User: The target is an ABC transporter substrate-binding protein from Marinomonas.

Target sequence: MFRFILAAILGLTTLQALAHPHVWVDTQYRVKVDATSIDQLEATWSLDLFTSTSLIAEYDIDANGELEGQEKLDMLEVLKSFETYGYFIKLKRDGTDFVPDEVHVMDVRIRDQMLWIRMAIHLPELVNLETSTLSLAFGDDELYFAMEPVEEGLVRLTGAFAEICTPAEREAEETSVAFWVDLTCKP

Starting minibinder sequence: FDLEEQERRLRRLFEESGTAEELRRLLKELVVRLLARNGIEVRSEREFRKLLGGAGVEFFAAETKEELAATFREMMEQIQKFLEYQERRQ

The predicted pose of the binder on its target:
Amino acid sequence: MFRFILAAILGLTTLQALAHPHVWVDTQYRVKVDATSIDQLEATWSLDLFTSTSLIAEYDIDANGELEGQEKLDMLEVLKSFETYGYFIKLKRDGTDFVPDEVHVMDVRIRDQMLWIRMAIHLPELVNLETSTLSLAFGDDELYFAMEPVEEGLVRLTGAFAEICTPAEREAEETSVAFWVDLTCKP
Amino acid sequence: FDLEEQERRLRRLFEESGTAEELRRLLKELVVRLLARNGIEVRSEREFRKLLGGAGVEFFAAETKEELAATFREMMEQIQKFLEYQERRQ
């Protein structure tokens, strides 16, 4: 009570207010190029230790360090709440915003004491990577989540045509995005 | 894990350091050593942020010794929760 009165008088409450904690999320898109036209992506998230510990402790009923059965189903349901933020997915086709049709949280596990999430991303149409550029990033415009590409690179390519496709990093103008990756395949 | 011991260490380092940058370096080393004793290796500032999340981000954004002390206390509370969870797994 004394601190609130003093801070209000000095007008310092906004200067001394604690910022909301940033959640760190290591991110990667996984793009399987079995053909140079694609309509699906996968992504993986790994949450920071503190956020993971808080969520795991809440949903790990028997405290065995593994998410199983109903605990796993409950966690998957909580993770669906990220739909409100579009799962922080940012896509462009030839420079124009491109929004997924659906995103499915496929799996959640505890790996190295951190929550690991795998998602399937369904594109609204087939993208021909020989004639179009697909640009990929993650970002939270509210800057509450730090959506950070893994050190190995934001985009991992697999599949028969991966060798003729190039994920090129591009500097982002947006503060919410670490960088963009422009994905193309040679004709 | 002893929060009172960490608070005593914080107060000593706060009094001994002349600048916020000096305190940041000392506290970072303390946190890294504490995590290492508990089996968590931190090899870079990126890993520091990844492991400690928002508290880690705020720690490097802090501009004063007082802000550093506050973020350090938050990190200690989060580490305590982590270690308490680890004990329950046994």
């Amino acid at each position: 009570m004394f601190r609130f009165i003093l801070a209000a008088i000095l007008g310092l409450t906004t200067l001394q207010a604690l910022a909301h904690p940033h959640v760190w999320v290591d991110t990667q898109y996984r793009v399987k190029v079995d053909a140079t036209s694609i309509d699906q992506l996968e992504a993986t998230w790994s949450l920071d230790l503190f956020t993971s510990t808080s969520l795991i402790a809440e949903y790990d009923i028997d405290a065995n360090g593994e998410l199983e059965g109903q605990e796993k189903l409950d966690m998957l349901e909580v993770l669906k709440s990220f739909e409100t933020y579009g799962y922080f997915i940012k896509l462009k086709r030839d420079g124009t915003d491109f929004v997924p049709d659906e995103v499915h949280v496929m799996d959640v596990r505890i790996r190295d004491q951190m929550l690991w999430i795998r998602m399937a991303i369904h594109l609204p149409e087939l993208v021909n990577l020989e004639t179009s550029t697909l640009s990929l990033a993650f970002g939270d415009d509210e800057l509450y989540f730090a959506m950070e590409p893994v050190e190995e690179g934001l985009v991992r390519l697999t599949g028969a045509f991966a060798e003729i496709c190039t994920p090129a990093e591009r500097e982002a103008e947006e503060t919410s995005v670490a960088f963009w990756v422009d994905l193309t395949c040679k004709p | 894990f002893d929060l009172e011991e960490q608070e005593r260490r914080l107060r000593r380092l706060f009094e001994e350091s002349g600048t916020a940058e000096e305190l940041r370096r000392l506290l970072k080393e303390l946190v890294v050593r504490l995590l290492a004793r508990n089996g968590i290796e931190v090899r870079s500032e990126r890993e520091f942020r990844k492991l400690l999340g928002g508290a880690g981000v705020e720690f490097f954004a802090a501009e004063t010794k007082e802000e550093l002390a506050a973020t350090f206390r938050e990190m200690m509370e989060q580490i305590q929760k982590f270690l308490e969870y680890q004990e329950r797994r046994q």

All structures and outcomes here come from computed predictions, not from measurements of binding.

The first candidate is L51R/L52R/Q86L. Binder L51 makes backbone hydrogen bonds with target L49 and F50 and rests on L49, binder L52 touches target F50, and binder Q86 hydrogen-bonds to target Q113. How does it fare?

Advisor: The calculation disfavors it, so the start remains the incumbent, the best design so far. No reliable bound structure emerges, but two arginines may be a poor match for the hydrophobic target pair L49 and F50.

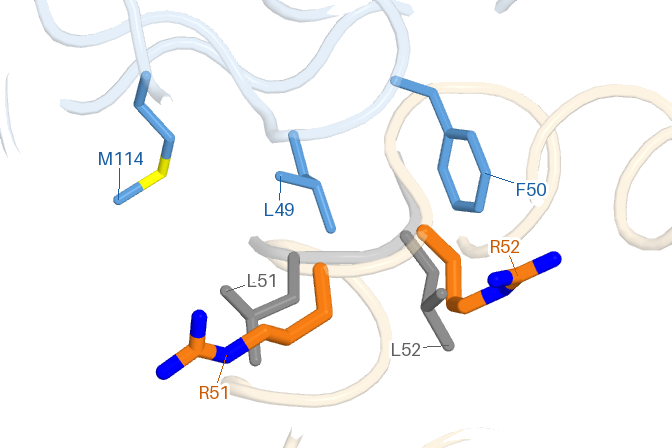
L51R/L52R near target L49, F50 and M114, with old side chains gray, new ones orange and target residues blue. Only one of the repeated predictions is pictured each time, with dashes for its possible hydrogen bonds; a bond that most other predictions lack is treated as absent in the text.

User: What about L51G/G54Y/K81T? Binder L51 lies on target L49, binder G54 shares a backbone hydrogen bond with target H22, and binder K81 grazes target T53.

Advisor: This set is predicted to be deleterious, and its placement is uncertain. Glycine may loosen the binder's third helix, while tyrosine could crowd the close backbone approach at position 54.

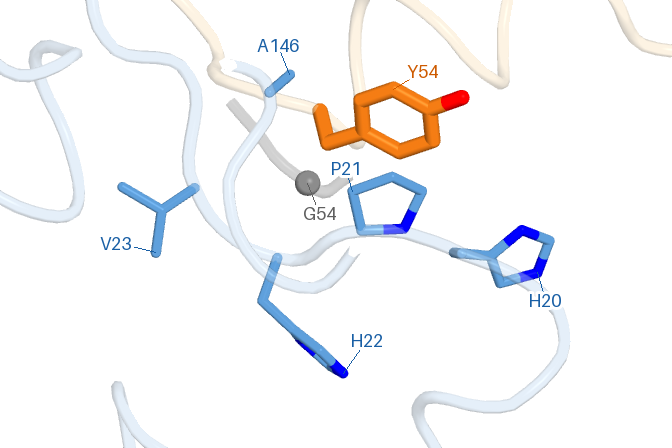
G54Y beside target H20, P21 and H22.

User: And R46K/L52F/Y85F?

Advisor: Binder R46 touches target W24 and E151, forms salt bridges with D26 and E151, and hydrogen-bonds to the P149 backbone. Binder L52 meets target F50, while binder Y85 covers target I56 and A57 and hydrogen-bonds to D60. The candidate is predicted to bind more weakly. With no dependable structure, one can only suspect the loss of arginine's branched hydrogen-bonding group or tyrosine's hydroxyl, or crowding at 52.

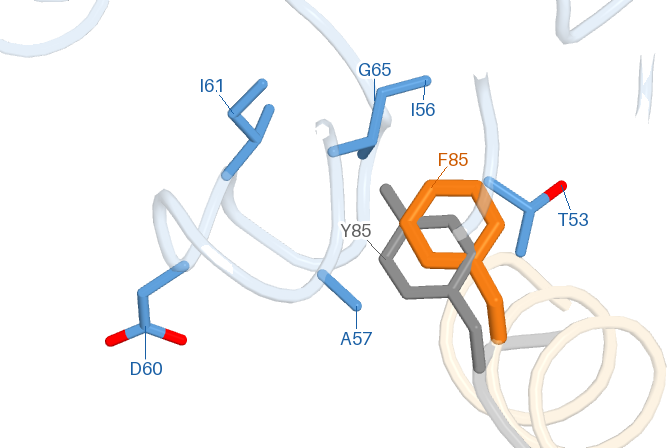
Y85F with target I56, A57 and D60.

User: Binder Q78, in the fifth helix, leans on target F50. What does Q78L do alone?

Advisor: It is predicted to be neutral and is not kept. Leucine touches the same ring, which suggests that extra hydrophobicity here adds little by itself.

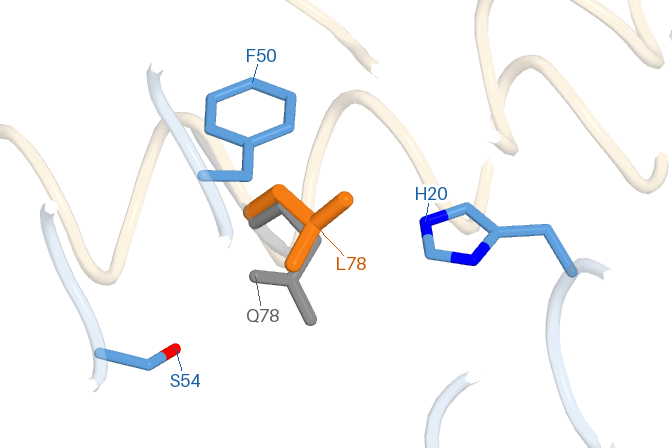
Q78L near target H20, F50 and S54.

User: What of L51V, at the binder leucine that rests on target L49 and bonds to the backbone of L49 and F50?

Advisor: The calculation strongly favors it, and it becomes the incumbent. Valine keeps the backbone bond to target F50 and now lies against that residue. Binder F82 also gains contact with target F50, and binder Y85 with target T53. The shorter hydrophobic side chain probably lets the fifth helix settle closer.

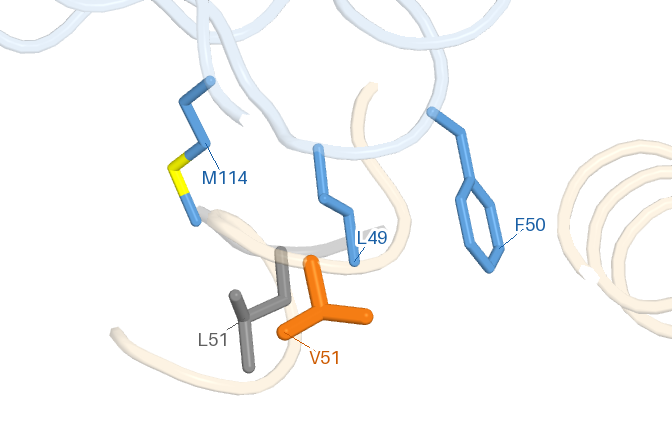
L51V beside target L49, F50 and M114.

User: Binder R88 hydrogen-bonds to the backbone of target A57. How does R88K compare?

Advisor: Predicted binding is about the same, so the incumbent stays. Lysine makes no lasting target contact, implying that this bond near the binder's end is dispensable.

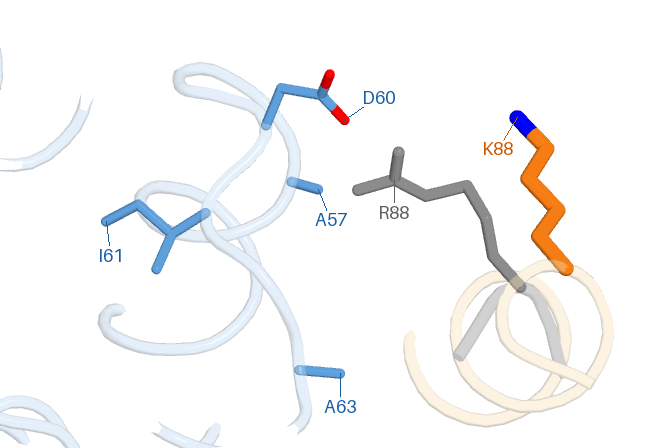
R88K near target A57, D60 and A63.

User: Next is K50H, in the third helix.

Advisor: Binder K50 sits among target W24, D26, S46, D48 and M114, with a salt bridge to D26, hydrogen bonds to S46 and a backbone bond to L49. The swap is predicted to be strongly deleterious. Histidine trades the salt bridge for a hydrogen bond, and loses both the target D48 contact and the bond to the S46 side chain. This acidic site seems to prefer a long, positive residue.

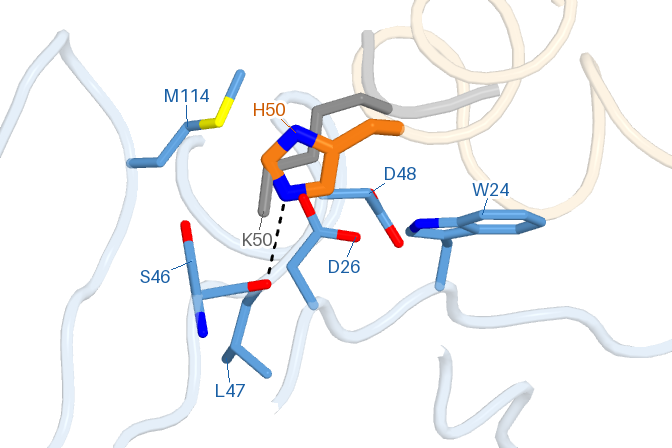
K50H among target W24, D26, S46 and D48.

User: How about R46G/M75I/F82V? Binder R46 pairs with target D26, binder M75 brushes target F50, and binder F82 contacts target L49, F50, T53 and Q113.

Advisor: Weaker binding is predicted. Glycine gives up the arginine's contacts, isoleucine still only brushes target F50, and valine falls short of target Q113. Binder V51 gains a backbone bond to target L49, but that apparently cannot offset the shortened side chains.

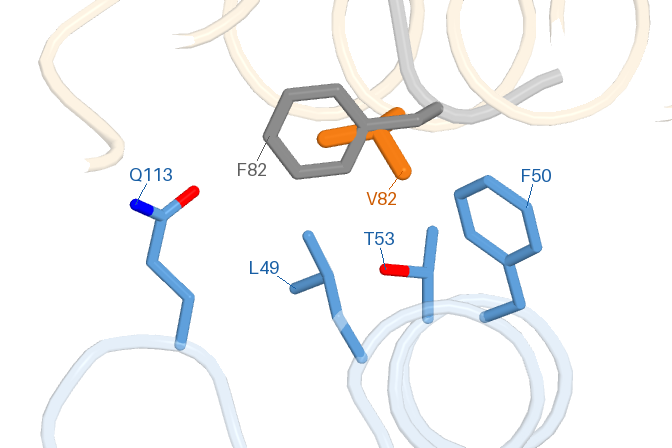
F82V with target L49, F50, T53 and Q113.

User: Consider K50F/V51N/G53Y. Binder K50 bridges to target D26, binder V51 holds target F50, and binder G53, in a loop, skims target H22, W24 and D48.

Advisor: This candidate is heavily disfavored by the calculation and has no trustworthy bound arrangement. Lost charge, lost hydrophobic contact and a crowded loop are all plausible causes.

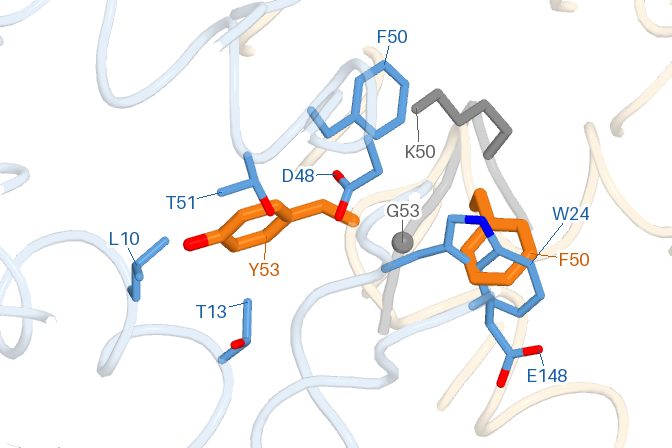
K50F/G53Y laid onto the earlier design's pose, with target W24, D48 and F50.

User: What happens with G54P/E74Y/Q78E? Binder G54 bonds to the target H22 backbone, binder E74 has no stable contact, and binder Q78 touches target F50.

Advisor: Together they are predicted to be deleterious. Proline rests against target P21 and H22 without the backbone bond, tyrosine stays unengaged, and glutamate still meets target F50, which binder F82 no longer does. Proline's missing amide hydrogen or a charge beside the ring could be responsible.

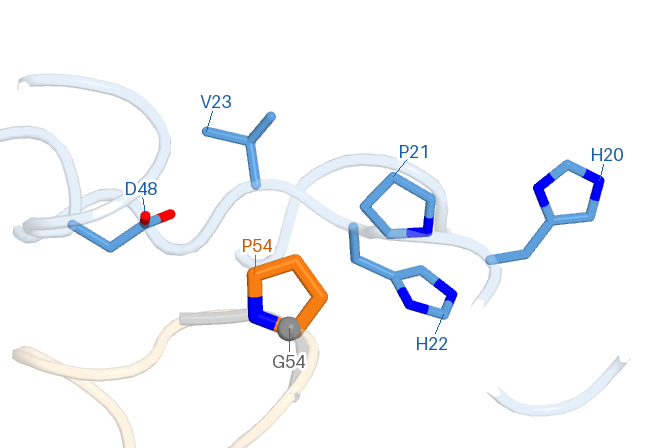
G54P next to target P21 and H22.

User: And G53T/Q78W/Q86K? Binder G53 lies just off target H22, W24 and D48, while binder Q78 and Q86 meet target F50 and Q113, respectively.

Advisor: It is predicted to bind far more weakly. The model cannot place it with confidence, so crowding in the loop or around target F50 is only a guess.

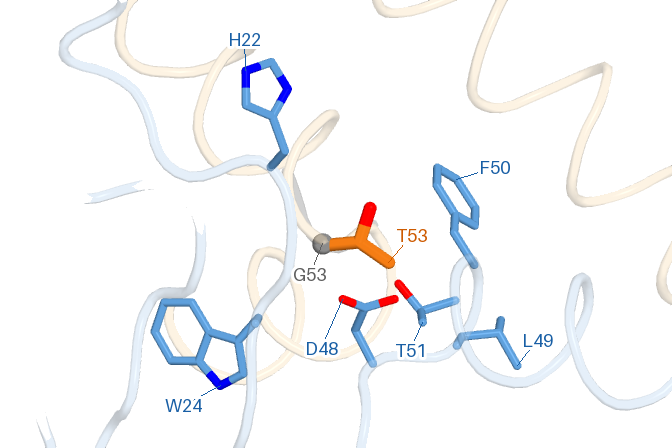
G53T near target H22, W24 and D48.

User: What about R46N/E58K/E74K? Binder R46 reaches target W24, D26, P149 and E151, binder E58 touches target H20 from the fourth helix, and binder E74 is unengaged.

Advisor: The calculation strongly disfavors it. Asparagine only grazes target W24 and E151, binder K58 only grazes target H20 and P21, and binder K74 finds no partner. Binder K50 also loses its hold on target S46. Losing the arginine's salt bridge likely contributes, though no swap is isolated.

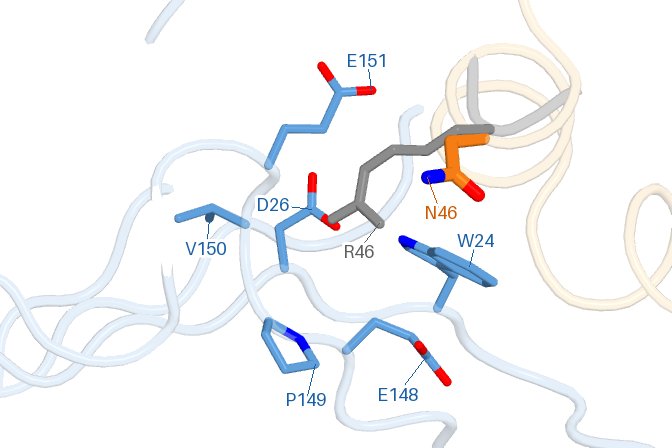
R46N with target W24, D26, P149 and E151.

User: Next comes R49K/L52N/F82Y. Binder R49 lies on target W24, binder L52 on target F50, and binder F82 on target L49, F50, T53 and Q113.

Advisor: This candidate is predicted to bind much more tightly, and all three swaps enter the incumbent. Each new residue keeps those contacts, and tyrosine adds a hydrogen bond to target Q113, while binder K50 loses its bond to the target S46 backbone. A hydroxyl that finds a partner without sacrificing ring packing is an attractive explanation, but the credit belongs to the set.

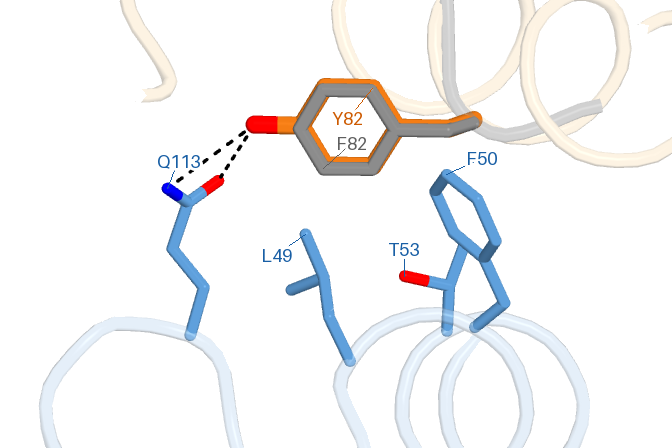
F82Y beside target L49, F50, T53 and Q113.

User: What does R46P do alone, given that arginine's contacts with target W24, D26, P149 and E151?

Advisor: It is predicted to be deleterious. Proline retains just a glancing contact with target W24. The lost salt bridge and backbone bond probably matter, and proline may also strain the helix.

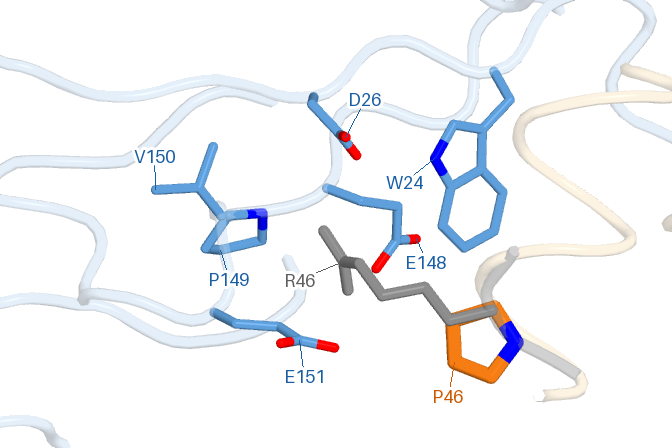
R46P near target W24, D26 and P149.

User: How does K50R/E58N/Q78L fare? Binder K50 occupies the site around target D26, binder E58 touches target H20, and binder Q78 touches target F50.

Advisor: The set is predicted to be beneficial and becomes the incumbent. Arginine keeps the target D26 salt bridge, the L49 backbone bond and packing with W24 and M114, but lets go of S46 and D48. Asparagine adds contact with target P21 and a hydrogen bond to its backbone, and leucine stays on target F50. Since Q78L was neutral in an earlier background, the gain more likely comes from position 50 or 58.

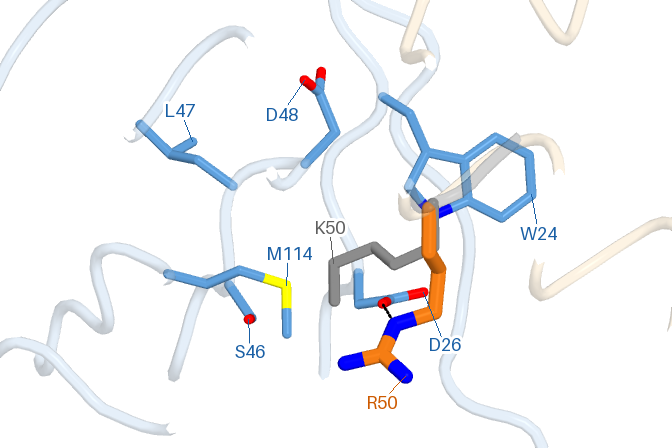
K50R among target W24, D26 and M114.

User: And R50K/E74K/I79V? Binder R50 engages target W24, D26, L49 and M114, binder E74 has no steady partner, and binder I79 abuts target F50.

Advisor: Much weaker binding is predicted. Binder K50 keeps target W24 and D26 but loses M114 and L49, binder K74 stays free, and binder V79 still reaches target F50. The backbone bonds of binder V51 and G54 also disappear. Lysine served at 50 in earlier incumbents, so the smaller residue at 79, the charge reversal or the combination may be shifting the binder.

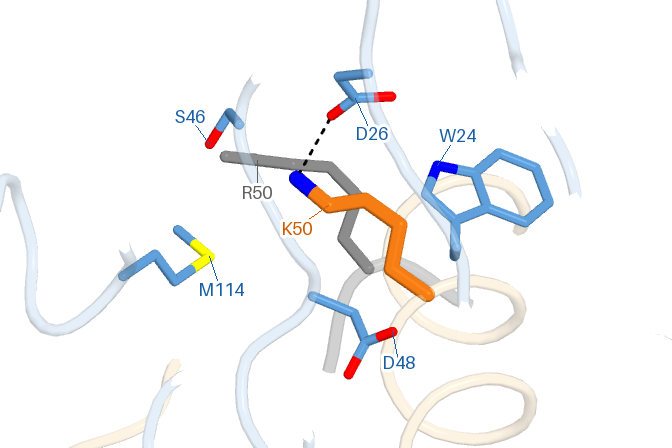
R50K with target W24, D26 and M114.

User: What of L35W/K49I/A55M? Binder L35, in the second helix, brushes target F50, binder K49 rests on target W24, and binder A55 skims target P21.

Advisor: These swaps are predicted to be strongly deleterious. Tryptophan reaches target L49, isoleucine stays on target W24, and methionine makes no lasting contact. Binder R50 gains a bond to target S46 but leaves W24, and binder V51 loses its grip on target F50. Added bulk may be displacing the central segment.

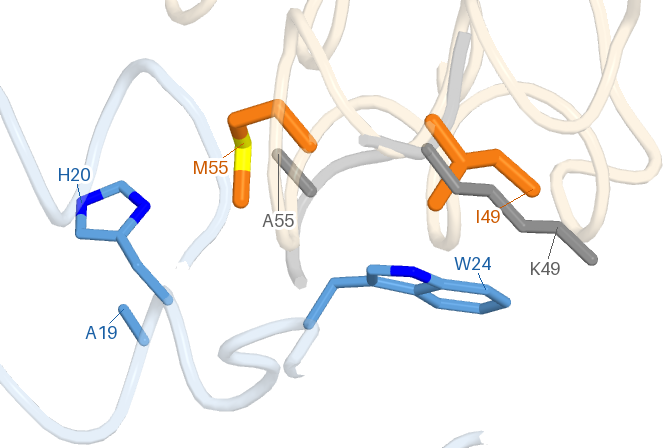
K49I/A55M near target A19, H20 and W24.

User: How about V51N/G53A/Y85G? Binder V51 holds target F50, binder G53 skims target H22, W24 and D48, and binder Y85 covers target T53, I56 and A57.

Advisor: The calculation disfavors it by a wide margin. All three new residues make only faint contact, and binder R50, G54 and N58 lose their hydrogen bonds to the target backbone. Reduced hydrophobic packing, perhaps with an extra methyl in a tight loop, seems to unseat the neighbors too.

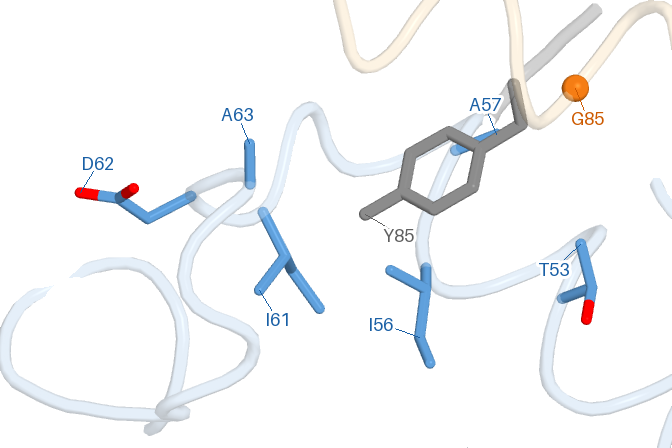
Y85G beside target T53, I56 and A57.

User: Which design is best overall?

Advisor: The incumbent carrying R49K/K50R/V51 in its third helix and four further swaps, in full R49K/K50R/L51V/L52N/E58N/Q78L/F82Y. It is predicted to bind far more tightly than the start, with a confidently modelled interface.

Final sequence: FDLEEQERRLRRLFEESGTAEELRRLLKELVVRLLARNGIEVRSEREFKRVNGGAGVNFFAAETKEELAATFREMMELIQKYLEYQERRQ

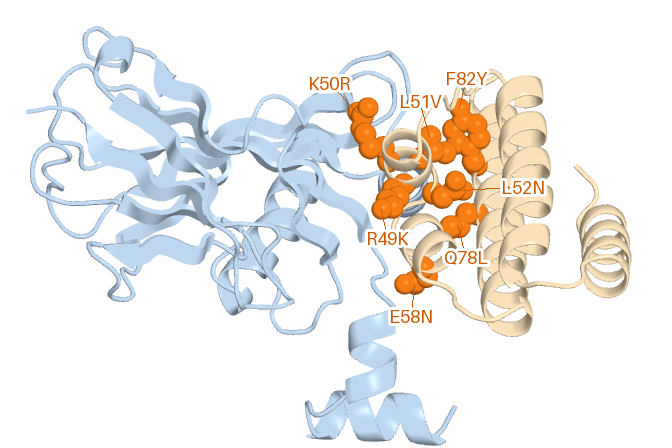
The final complex, with the target pale blue, the binder pale orange and side chains that differ from the start as orange spheres.

User: What does this target want from a binder?

Advisor: The predictions favor long, positive side chains at binder positions 46 and 50, lying against target W24 and pairing with D26. Around target F50, they favor a compact hydrophobic residue at binder 51, where valine is the only swap shown to help alone. Binder I79 and an aromatic at 82 share that patch, with tyrosine also bonding to target Q113, while binder Y85 covers target T53, I56 and A57.

The favored designs keep glycine at binder 53 and 54, where the backbones approach closely, and the best has asparagine at 58 bonding to target P21. Binder 78 tolerates leucine, and 88 lysine. The predictions argue against removing the charge at 46 or 50 and, less certainly because those swaps come in groups, against enlarging the glycines, making 51 polar or stripping the rings from 82 and 85.